# An antibody Fv against a bacterial glutaredoxin family protein

The surface to be covered on this bacterial glutaredoxin family protein is a patch of helices and neighboring loops, mixing hydrophobic and polar side chains.

Target sequence: MDKKIKMYALSTCIYCQNAKAWFADKNIEYDCVDVDLLEEGKKFSVLKEIKEKVGMVSFPTIFIGDTVIKGYQPEHYKEALGL

Starting antibody Fv: VH: DVQLQESGPSLVKPSQTLSLTCSVTGDTISIDAWSWIRKFPGNRLEYMGYVDYNGRTYYNPSLKSRISITRDTSKNQYYLDLNSVTTEDTATYYCANGLLEYWGQGTLVTVSA VL: DIVLTQSPATLSVTPGNSVSLSCRASQSVYNLLHWYQQKSHESPRLLIKFASTRVSGIPSRFSGSGSGTDFTLSINSVETEDFGMYFCQQFRGIPFTFGGGTKLEIK

Predicted starting complex, target first:
Amino acid sequence: MDKKIKMYALSTCIYCQNAKAWFADKNIEYDCVDVDLLEEGKKFSVLKEIKEKVGMVSFPTIFIGDTVIKGYQPEHYKEALGL
Amino acid sequence: DVQLQESGPSLVKPSQTLSLTCSVTGDTISIDAWSWIRKFPGNRLEYMGYVDYNGRTYYNPSLKSRISITRDTSKNQYYLDLNSVTTEDTATYYCANGLLEYWGQGTLVTVSA
Amino acid sequence: DIVLTQSPATLSVTPGNSVSLSCRASQSVYNLLHWYQQKSHESPRLLIKFASTRVSGIPSRFSGSGSGTDFTLSINSVETEDFGMYFCQQFRGIPFTFGGGTKLEIK
Repeated sequence: MDKKIKMYALSTCIYCQNAKAWFADKNIEYDCVDVDLLEEGKKFSVLKEIKEKVGMVSFPTIFIGDTVIKGYQPEHYKEALGL
Repeated sequence: DVQLQESGPSLVKPSQTLSLTCSVTGDTISIDAWSWIRKFPGNRLEYMGYVDYNGRTYYNPSLKSRISITRDTSKNQYYLDLNSVTTEDTATYYCANGLLEYWGQGTLVTVSA
Repeated sequence: DIVLTQSPATLSVTPGNSVSLSCRASQSVYNLLHWYQQKSHESPRLLIKFASTRVSGIPSRFSGSGSGTDFTLSINSVETEDFGMYFCQQFRGIPFTFGGGTKLEIK
């Protein structure tokens, strides 16, 4: 399994915490940005990037390779990872 | 820091709607979620539901269609409506953020004829 | 619903001694478990988030451990201000649920 996993999250978001726990429980490494913890300049830049790539801003937003998954969607995570 | 305060009536008659307001002050957490929890006599806590930053709601199935949680983000206020109450809805009601890190002081609501 | 069973229901302790409070989940909640303290006429106060992370401002005598289904809150050298109710709460499954609580009281 060599697909890159990037998660955009909020540290205070219920769905984000569930998604993080799911990946950790499966021993799947992922790169995560807690957008609410970024300084304001970076926060704005990241939100713009998410909107440009996805068309909307929601959390969590998870990239698995070229697949974008919005929200806590374990079955979709499995499918994208070939599990 | 975030501060939450519940307000509303302390006495509601059976079959009426219990309506409460949560006022949030302090640092802006517009991208959080806001929860309602209640504590029954005898120390049992029940998670009731939330409304999130996208306006999406989540309700405890035990409350079925009786519960409505709404918001006015311009006022930083969040509202609980619980329809068709009975004496079994007598509890202390709390508002909190999504991960239940910050809680209001709670308000006792008694349902009695 | 995920049931959280706390034990003991009541724990009597002399200040200065240490105690451990148990919370067991009916199915795995990973580390998605919080510990709260609630004193009479007060709202719950978050002590430990995500099973083991002490919240800023909480005294170091409080610690949490466990994952999956078996969780422990430890209080080293209990102080008189620590007496009250303690609840665990999970947020893996909807609805989120609370344990029935442990009352910590002076012996």

Numbering runs sequentially along each chain, not by an antibody scheme. All structures and binding changes here are computed, with none measured in a lab. Each mutant is made from and compared with the parent, the best design so far. The starting design has no reliably modelled position on the target.

## Loops of both chains

Would substituting heavy-chain tyrosine 58 to tryptophan (CDR-H2) and light-chain leucine 32 to tyrosine (CDR-L1) give a better binder? Neither old residue has dependable contacts.

Prediction: No, a worse binder. The mutant's placement is also uncertain, so contacts cannot explain why.

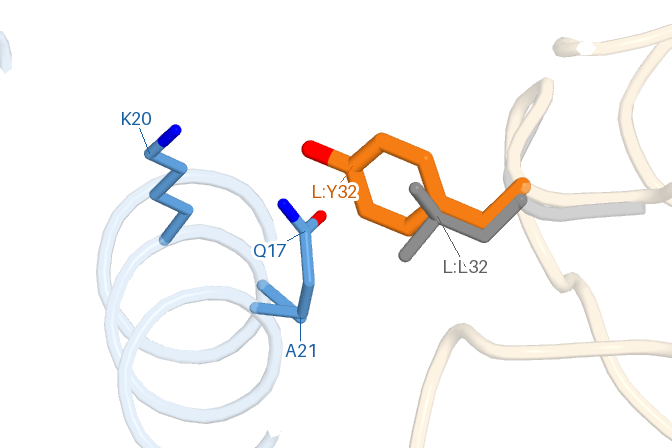
Light-chain leucine 32 to tyrosine near target Gln17, Lys20 and Ala21, with the old side chain gray, the new one orange and target residues blue. Each close-up shows one of several predicted models, with close polar atoms joined by dashes; the discussion ignores those that don't recur across predictions.

With heavy-chain glycine 98 to tyrosine (CDR-H3) and light-chain arginine 92 to alanine (CDR-L3), would the complex be more or less stable? The parent's contacts remain unknown.

Prediction: Less stable. Again no clear binding mode emerges to suggest a cause.

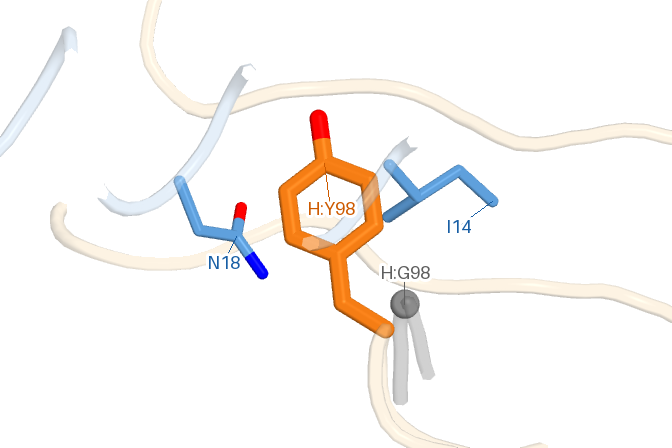
Heavy-chain glycine 98 to tyrosine near target Ile14 and Asn18.

## CDR-H1 and the light-chain loops

Does binding get worse or better with heavy-chain alanine 33 to tyrosine (CDR-H1) and light-chain tyrosine 30 to leucine (CDR-L1), both also without known contacts?

Prediction: Better, most likely, and this mutant becomes the parent. The Fv now settles into place, with heavy-chain Tyr33 against target Cys13 and Tyr15, and light-chain Leu30 against target Ala21 and Asp25. The added ring may cover surface that alanine cannot reach, though either substitution could be responsible.

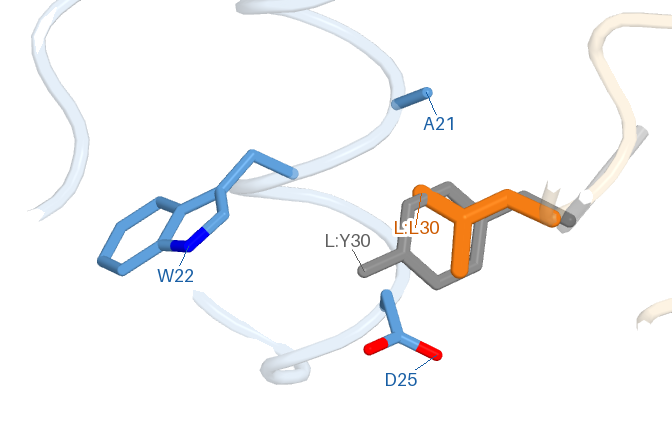
Light-chain tyrosine 30 to leucine near target Ala21, Trp22 and Asp25.

Would heavy-chain isoleucine 31 to leucine and aspartate 32 to glycine improve on this parent? Ile31 grazes target Leu10, Asp36 and Lys43, while Asp32 rests against and hydrogen-bonds to target Thr12.

Prediction: Yes, a better binder, and both substitutions are kept. Leu31 sits more firmly on the same residues, while Gly32 gives up the hydrogen bond and only brushes target Leu10 and Thr12. Leucine's shape, glycine's flexibility or both may let the loop fit better.

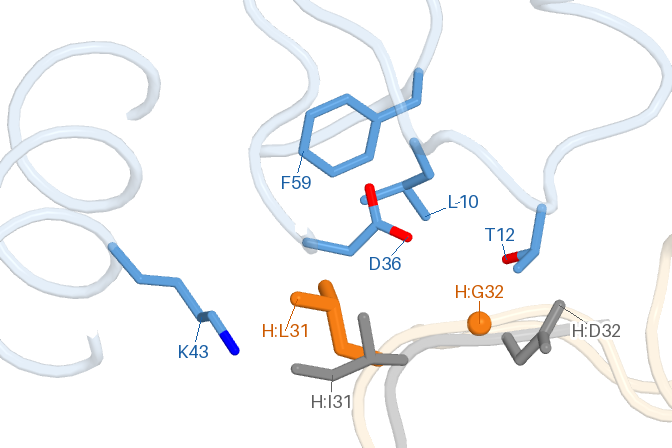
Heavy-chain isoleucine 31 to leucine and aspartate 32 to glycine near target Leu10, Thr12, Asp36 and Lys43.

What do heavy-chain tyrosine 33 to alanine and light-chain phenylalanine 91 to arginine do to the stability of the complex? Tyr33 covers target Cys13 and Tyr15. Phe91 lies against target Ile14, and its backbone hydrogen-bonds to target Asn18.

Prediction: The complex is much less stable and loses its defined arrangement. Removing two rings probably costs hydrophobic contact, but their shares cannot be separated.

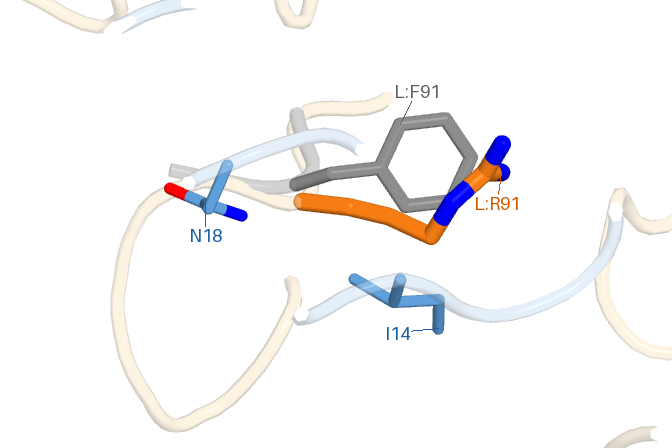
Light-chain phenylalanine 91 to arginine, overlaid on the parent's pose, near target Ile14 and Asn18.

## CDR-H2 and other loops

Is binding worse or better with heavy-chain arginine 56 to asparagine and light-chain arginine 92 to asparagine? Arg56 has no lasting target contact, and Arg92 skims target Asn18 and Tyr72.

Prediction: Worse, most likely. Asn56 also stays clear of the target, and Asn92 just reaches target Asn18. Such small contact changes explain little, though losing two positive charges might matter.

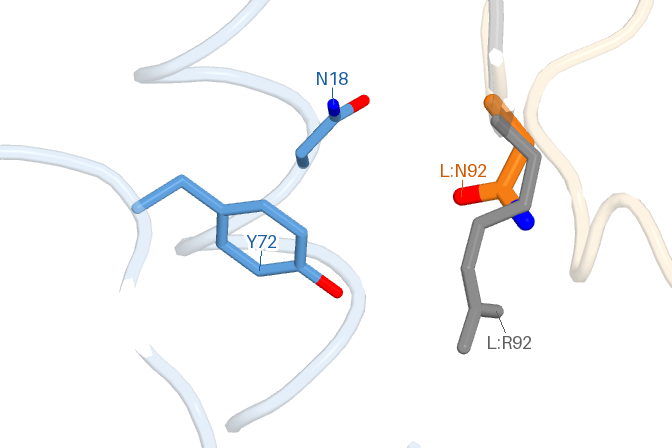
Light-chain arginine 92 to asparagine near target Asn18 and Tyr72.

Would heavy-chain arginine 56 to proline and leucine 99 to phenylalanine make a better binder? Arg56 makes no consistent contact, whereas Leu99 in CDR-H3 nestles against target Thr12, Ile14 and Gln17.

Prediction: No, a far worse binder, with no reliable placement. The ring may be too bulky for leucine's site, or proline may distort CDR-H2.

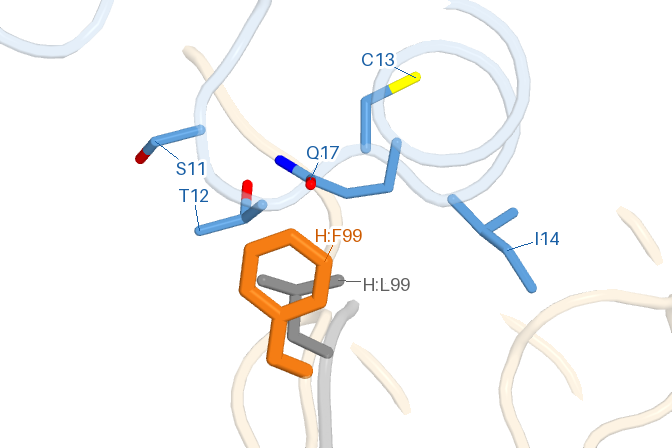
Heavy-chain leucine 99 to phenylalanine near target Thr12, Ile14 and Gln17.

If heavy-chain leucine 31 to alanine and tyrosine 53 to lysine go in, is the complex more or less stable? Leu31 meets target Leu10, Asp36 and Lys43. Tyr53 lies on target Leu10, Ser58 and Phe59, hydrogen-bonding to the Phe59 backbone.

Prediction: Far less stable, and the Fv's position becomes uncertain. Together the substitutions probably strip hydrophobic cover from target Leu10.

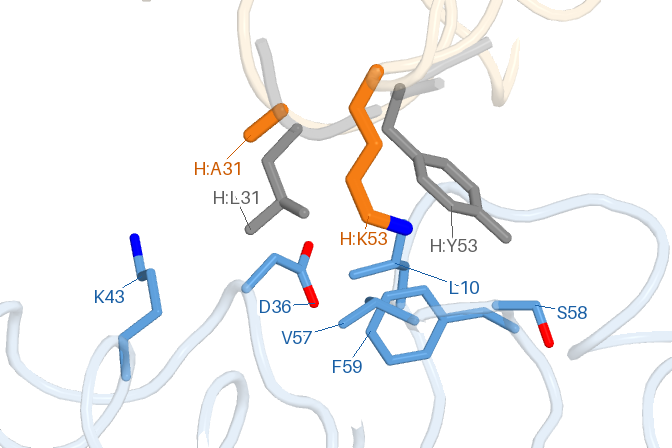
Heavy-chain leucine 31 to alanine and tyrosine 53 to lysine, overlaid on the parent's pose, near target Leu10, Asp36, Lys43 and Phe59.

## Around target Ile14

Does light-chain phenylalanine 91 to asparagine alone make binding worse or better? Phe91 contacts target Ile14 and makes a backbone hydrogen bond to target Asn18.

Prediction: Much worse, most likely. Asn91 trades both contacts for a hydrogen bond to target Gln17, and heavy-chain Tyr50 now touches target Ile14. A small polar group seems a poor replacement for a ring beside this hydrophobic residue.

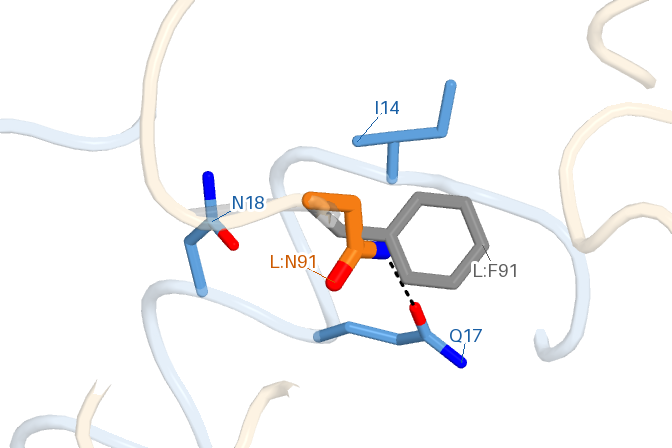
Light-chain phenylalanine 91 to asparagine near target Ile14, Gln17 and Asn18.

Would ordering heavy-chain leucine 99 to arginine give a better binder? Leu99 fits against target Thr12, Ile14 and Gln17.

Prediction: No, a much worse one, without a settled binding mode. Taken with the phenylalanine mutant, this suggests a snug site suited to a compact, uncharged side chain.

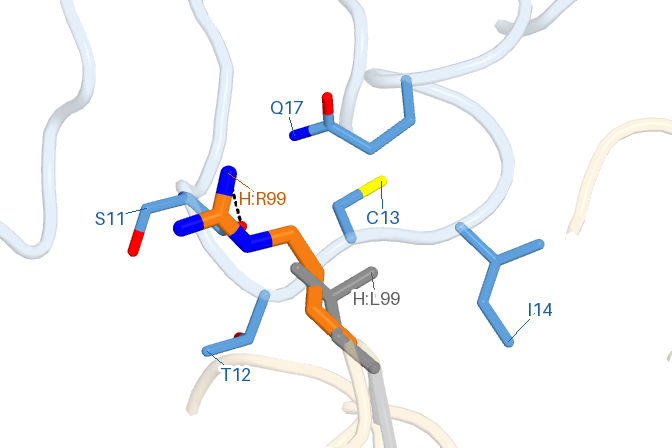
Heavy-chain leucine 99 to arginine near target Thr12, Ile14 and Gln17.

Would light-chain phenylalanine 96 to leucine leave the complex more or less stable? Phe96, in CDR-L3, also leans on target Ile14.

Prediction: Far more stable, making this mutant the parent. Leu96 keeps the Ile14 contact. Heavy-chain Leu31 gains target Val35, and the light-chain Arg92 backbone hydrogen-bonds to target Asn18, while light-chain Leu32 leaves target Gln17 and light-chain Ile94 leaves target Tyr15. The smaller hydrophobic side chain may let the whole Fv seat itself better.

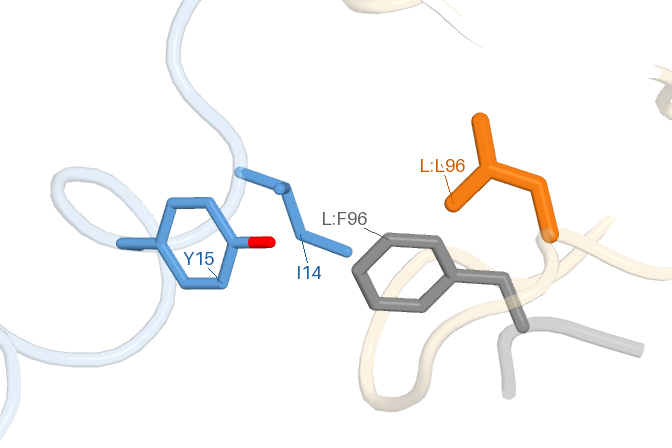
Light-chain phenylalanine 96 to leucine near target Ile14 and Tyr15.

## CDR-H1 and surrounding loops

How does binding change with heavy-chain leucine 31 to valine and tyrosine 33 to serine? Leu31 now spans target Leu10, Val35, Asp36, Lys43 and Leu47, and Tyr33 covers target Cys13 and Tyr15.

Prediction: It most likely gets far worse. Val31 reaches only Leu10, and Ser33 holds no contact. Heavy-chain Tyr50 loses target Tyr15, light-chain Phe91 loses target Ile14, and the light-chain Arg92 hydrogen bond disappears. Light-chain Leu30 and Ile94 gain packing on target Asp25 and Tyr15, respectively, but this apparently cannot offset the shortened side chains.

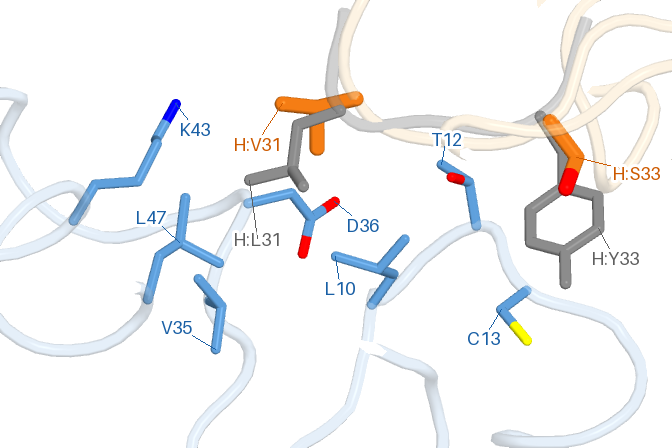
Heavy-chain leucine 31 to valine and tyrosine 33 to serine near target Leu10, Cys13, Val35 and Leu47.

Would heavy-chain tyrosine 33 to arginine and light-chain leucine 30 to phenylalanine improve the binder? Tyr33 rests on target Cys13 and Tyr15, while Leu30 now only grazes target Ala21 and Asp25.

Prediction: No, it is far worse and cannot be placed reliably. Arginine may be a poor stand-in for the tyrosine ring, or phenylalanine may crowd the edge of the interface.

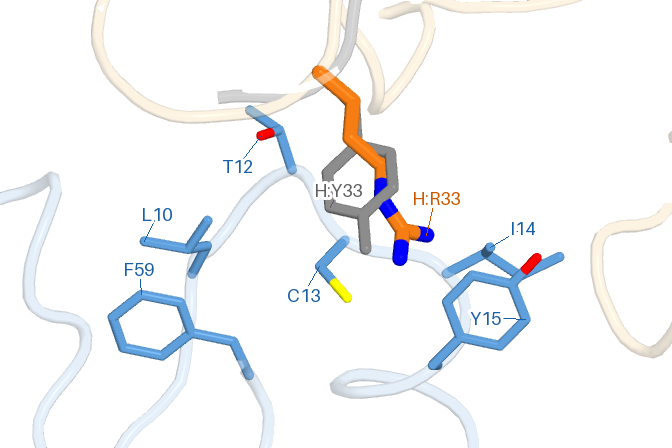
Heavy-chain tyrosine 33 to arginine, overlaid on the parent's pose, near target Cys13 and Tyr15.

Is the complex more or less stable with heavy-chain glycine 32 to valine? Gly32 lightly touches target Leu10 and Thr12.

Prediction: Less stable. Val32 makes no lasting contact. Heavy-chain Leu31 loses target Val35, light-chain Phe91 loses target Ile14, and the light-chain Arg92 hydrogen bond is gone. Glycine probably allows a loop shape that a branched side chain hinders.

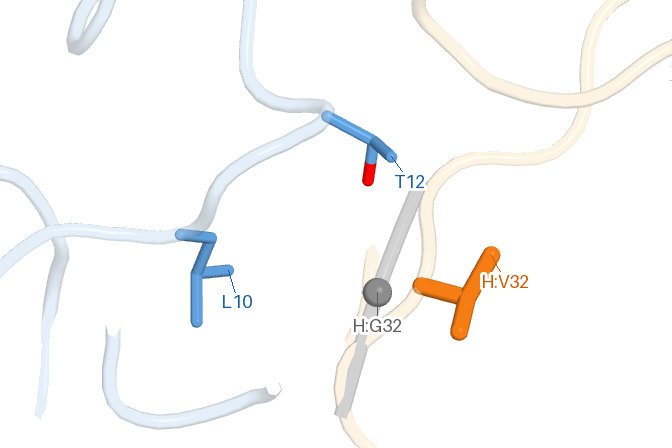
Heavy-chain glycine 32 to valine near target Leu10 and Thr12.

## CDR-H3 and CDR-L3

Does binding get worse or better with heavy-chain asparagine 97 to lysine and light-chain arginine 92 to isoleucine? Asn97 brushes target Thr12, and the Arg92 backbone hydrogen-bonds to target Asn18.

Prediction: Far worse, most likely, with no trustworthy placement. Isoleucine could in principle keep a backbone bond, so the contacts leave the cause open. Lysine's added length and charge are one possibility.

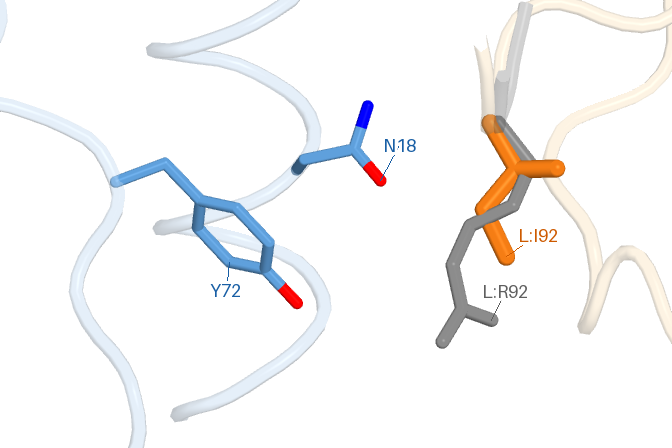
Light-chain arginine 92 to isoleucine, overlaid on the parent's pose, near target Asn18 and Tyr72.

## What the target wants from a binder

The best design carries heavy-chain Leu31, Gly32 and Tyr33 with light-chain Leu30 and Leu96. It has a confidently modelled interface and is predicted to bind far better than the start.

Final sequence: VH: DVQLQESGPSLVKPSQTLSLTCSVTGDTISLGYWSWIRKFPGNRLEYMGYVDYNGRTYYNPSLKSRISITRDTSKNQYYLDLNSVTTEDTATYYCANGLLEYWGQGTLVTVSA VL: DIVLTQSPATLSVTPGNSVSLSCRASQSVLNLLHWYQQKSHESPRLLIKFASTRVSGIPSRFSGSGSGTDFTLSINSVETEDFGMYFCQQFRGIPLTFGGGTKLEIK

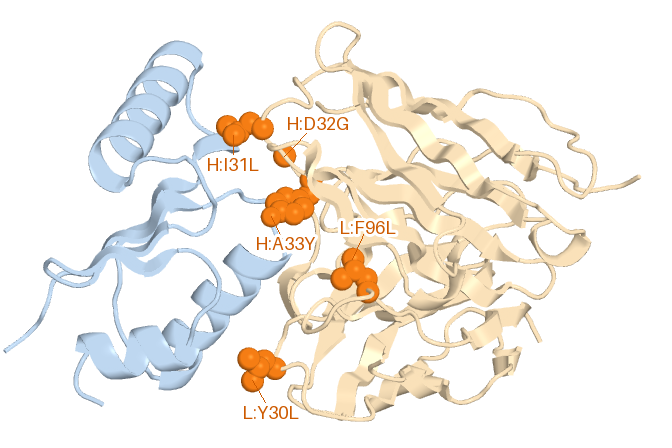
The final complex, with the target pale blue, the binder pale orange and side chains that differ from the start as orange spheres.

The predictions favor closely fitted hydrophobic side chains around target Ile14: leucine at heavy-chain 99 and light-chain 96, and phenylalanine at light-chain 91. Flexible glycine is favored at heavy-chain 32.

They also favor heavy-chain Leu31 and Tyr53 around target Leu10, and heavy-chain Tyr33 over target Cys13 and Tyr15, although these were only changed alongside other residues. In the final model, heavy-chain Tyr50 hydrogen-bonds to target Tyr15, the light-chain 91 and 92 backbones hydrogen-bond to target Asn18, and light-chain Leu32 and Phe50 cover target Ala21 and Gln17, respectively.

The predictions argue against polar or charged replacements at light-chain 91 and heavy-chain 99, an aromatic ring at light-chain 96 and valine at heavy-chain 32. Less certainly, they discourage shortening heavy-chain 31 or replacing heavy-chain Tyr33, heavy-chain Tyr53 or light-chain Arg92.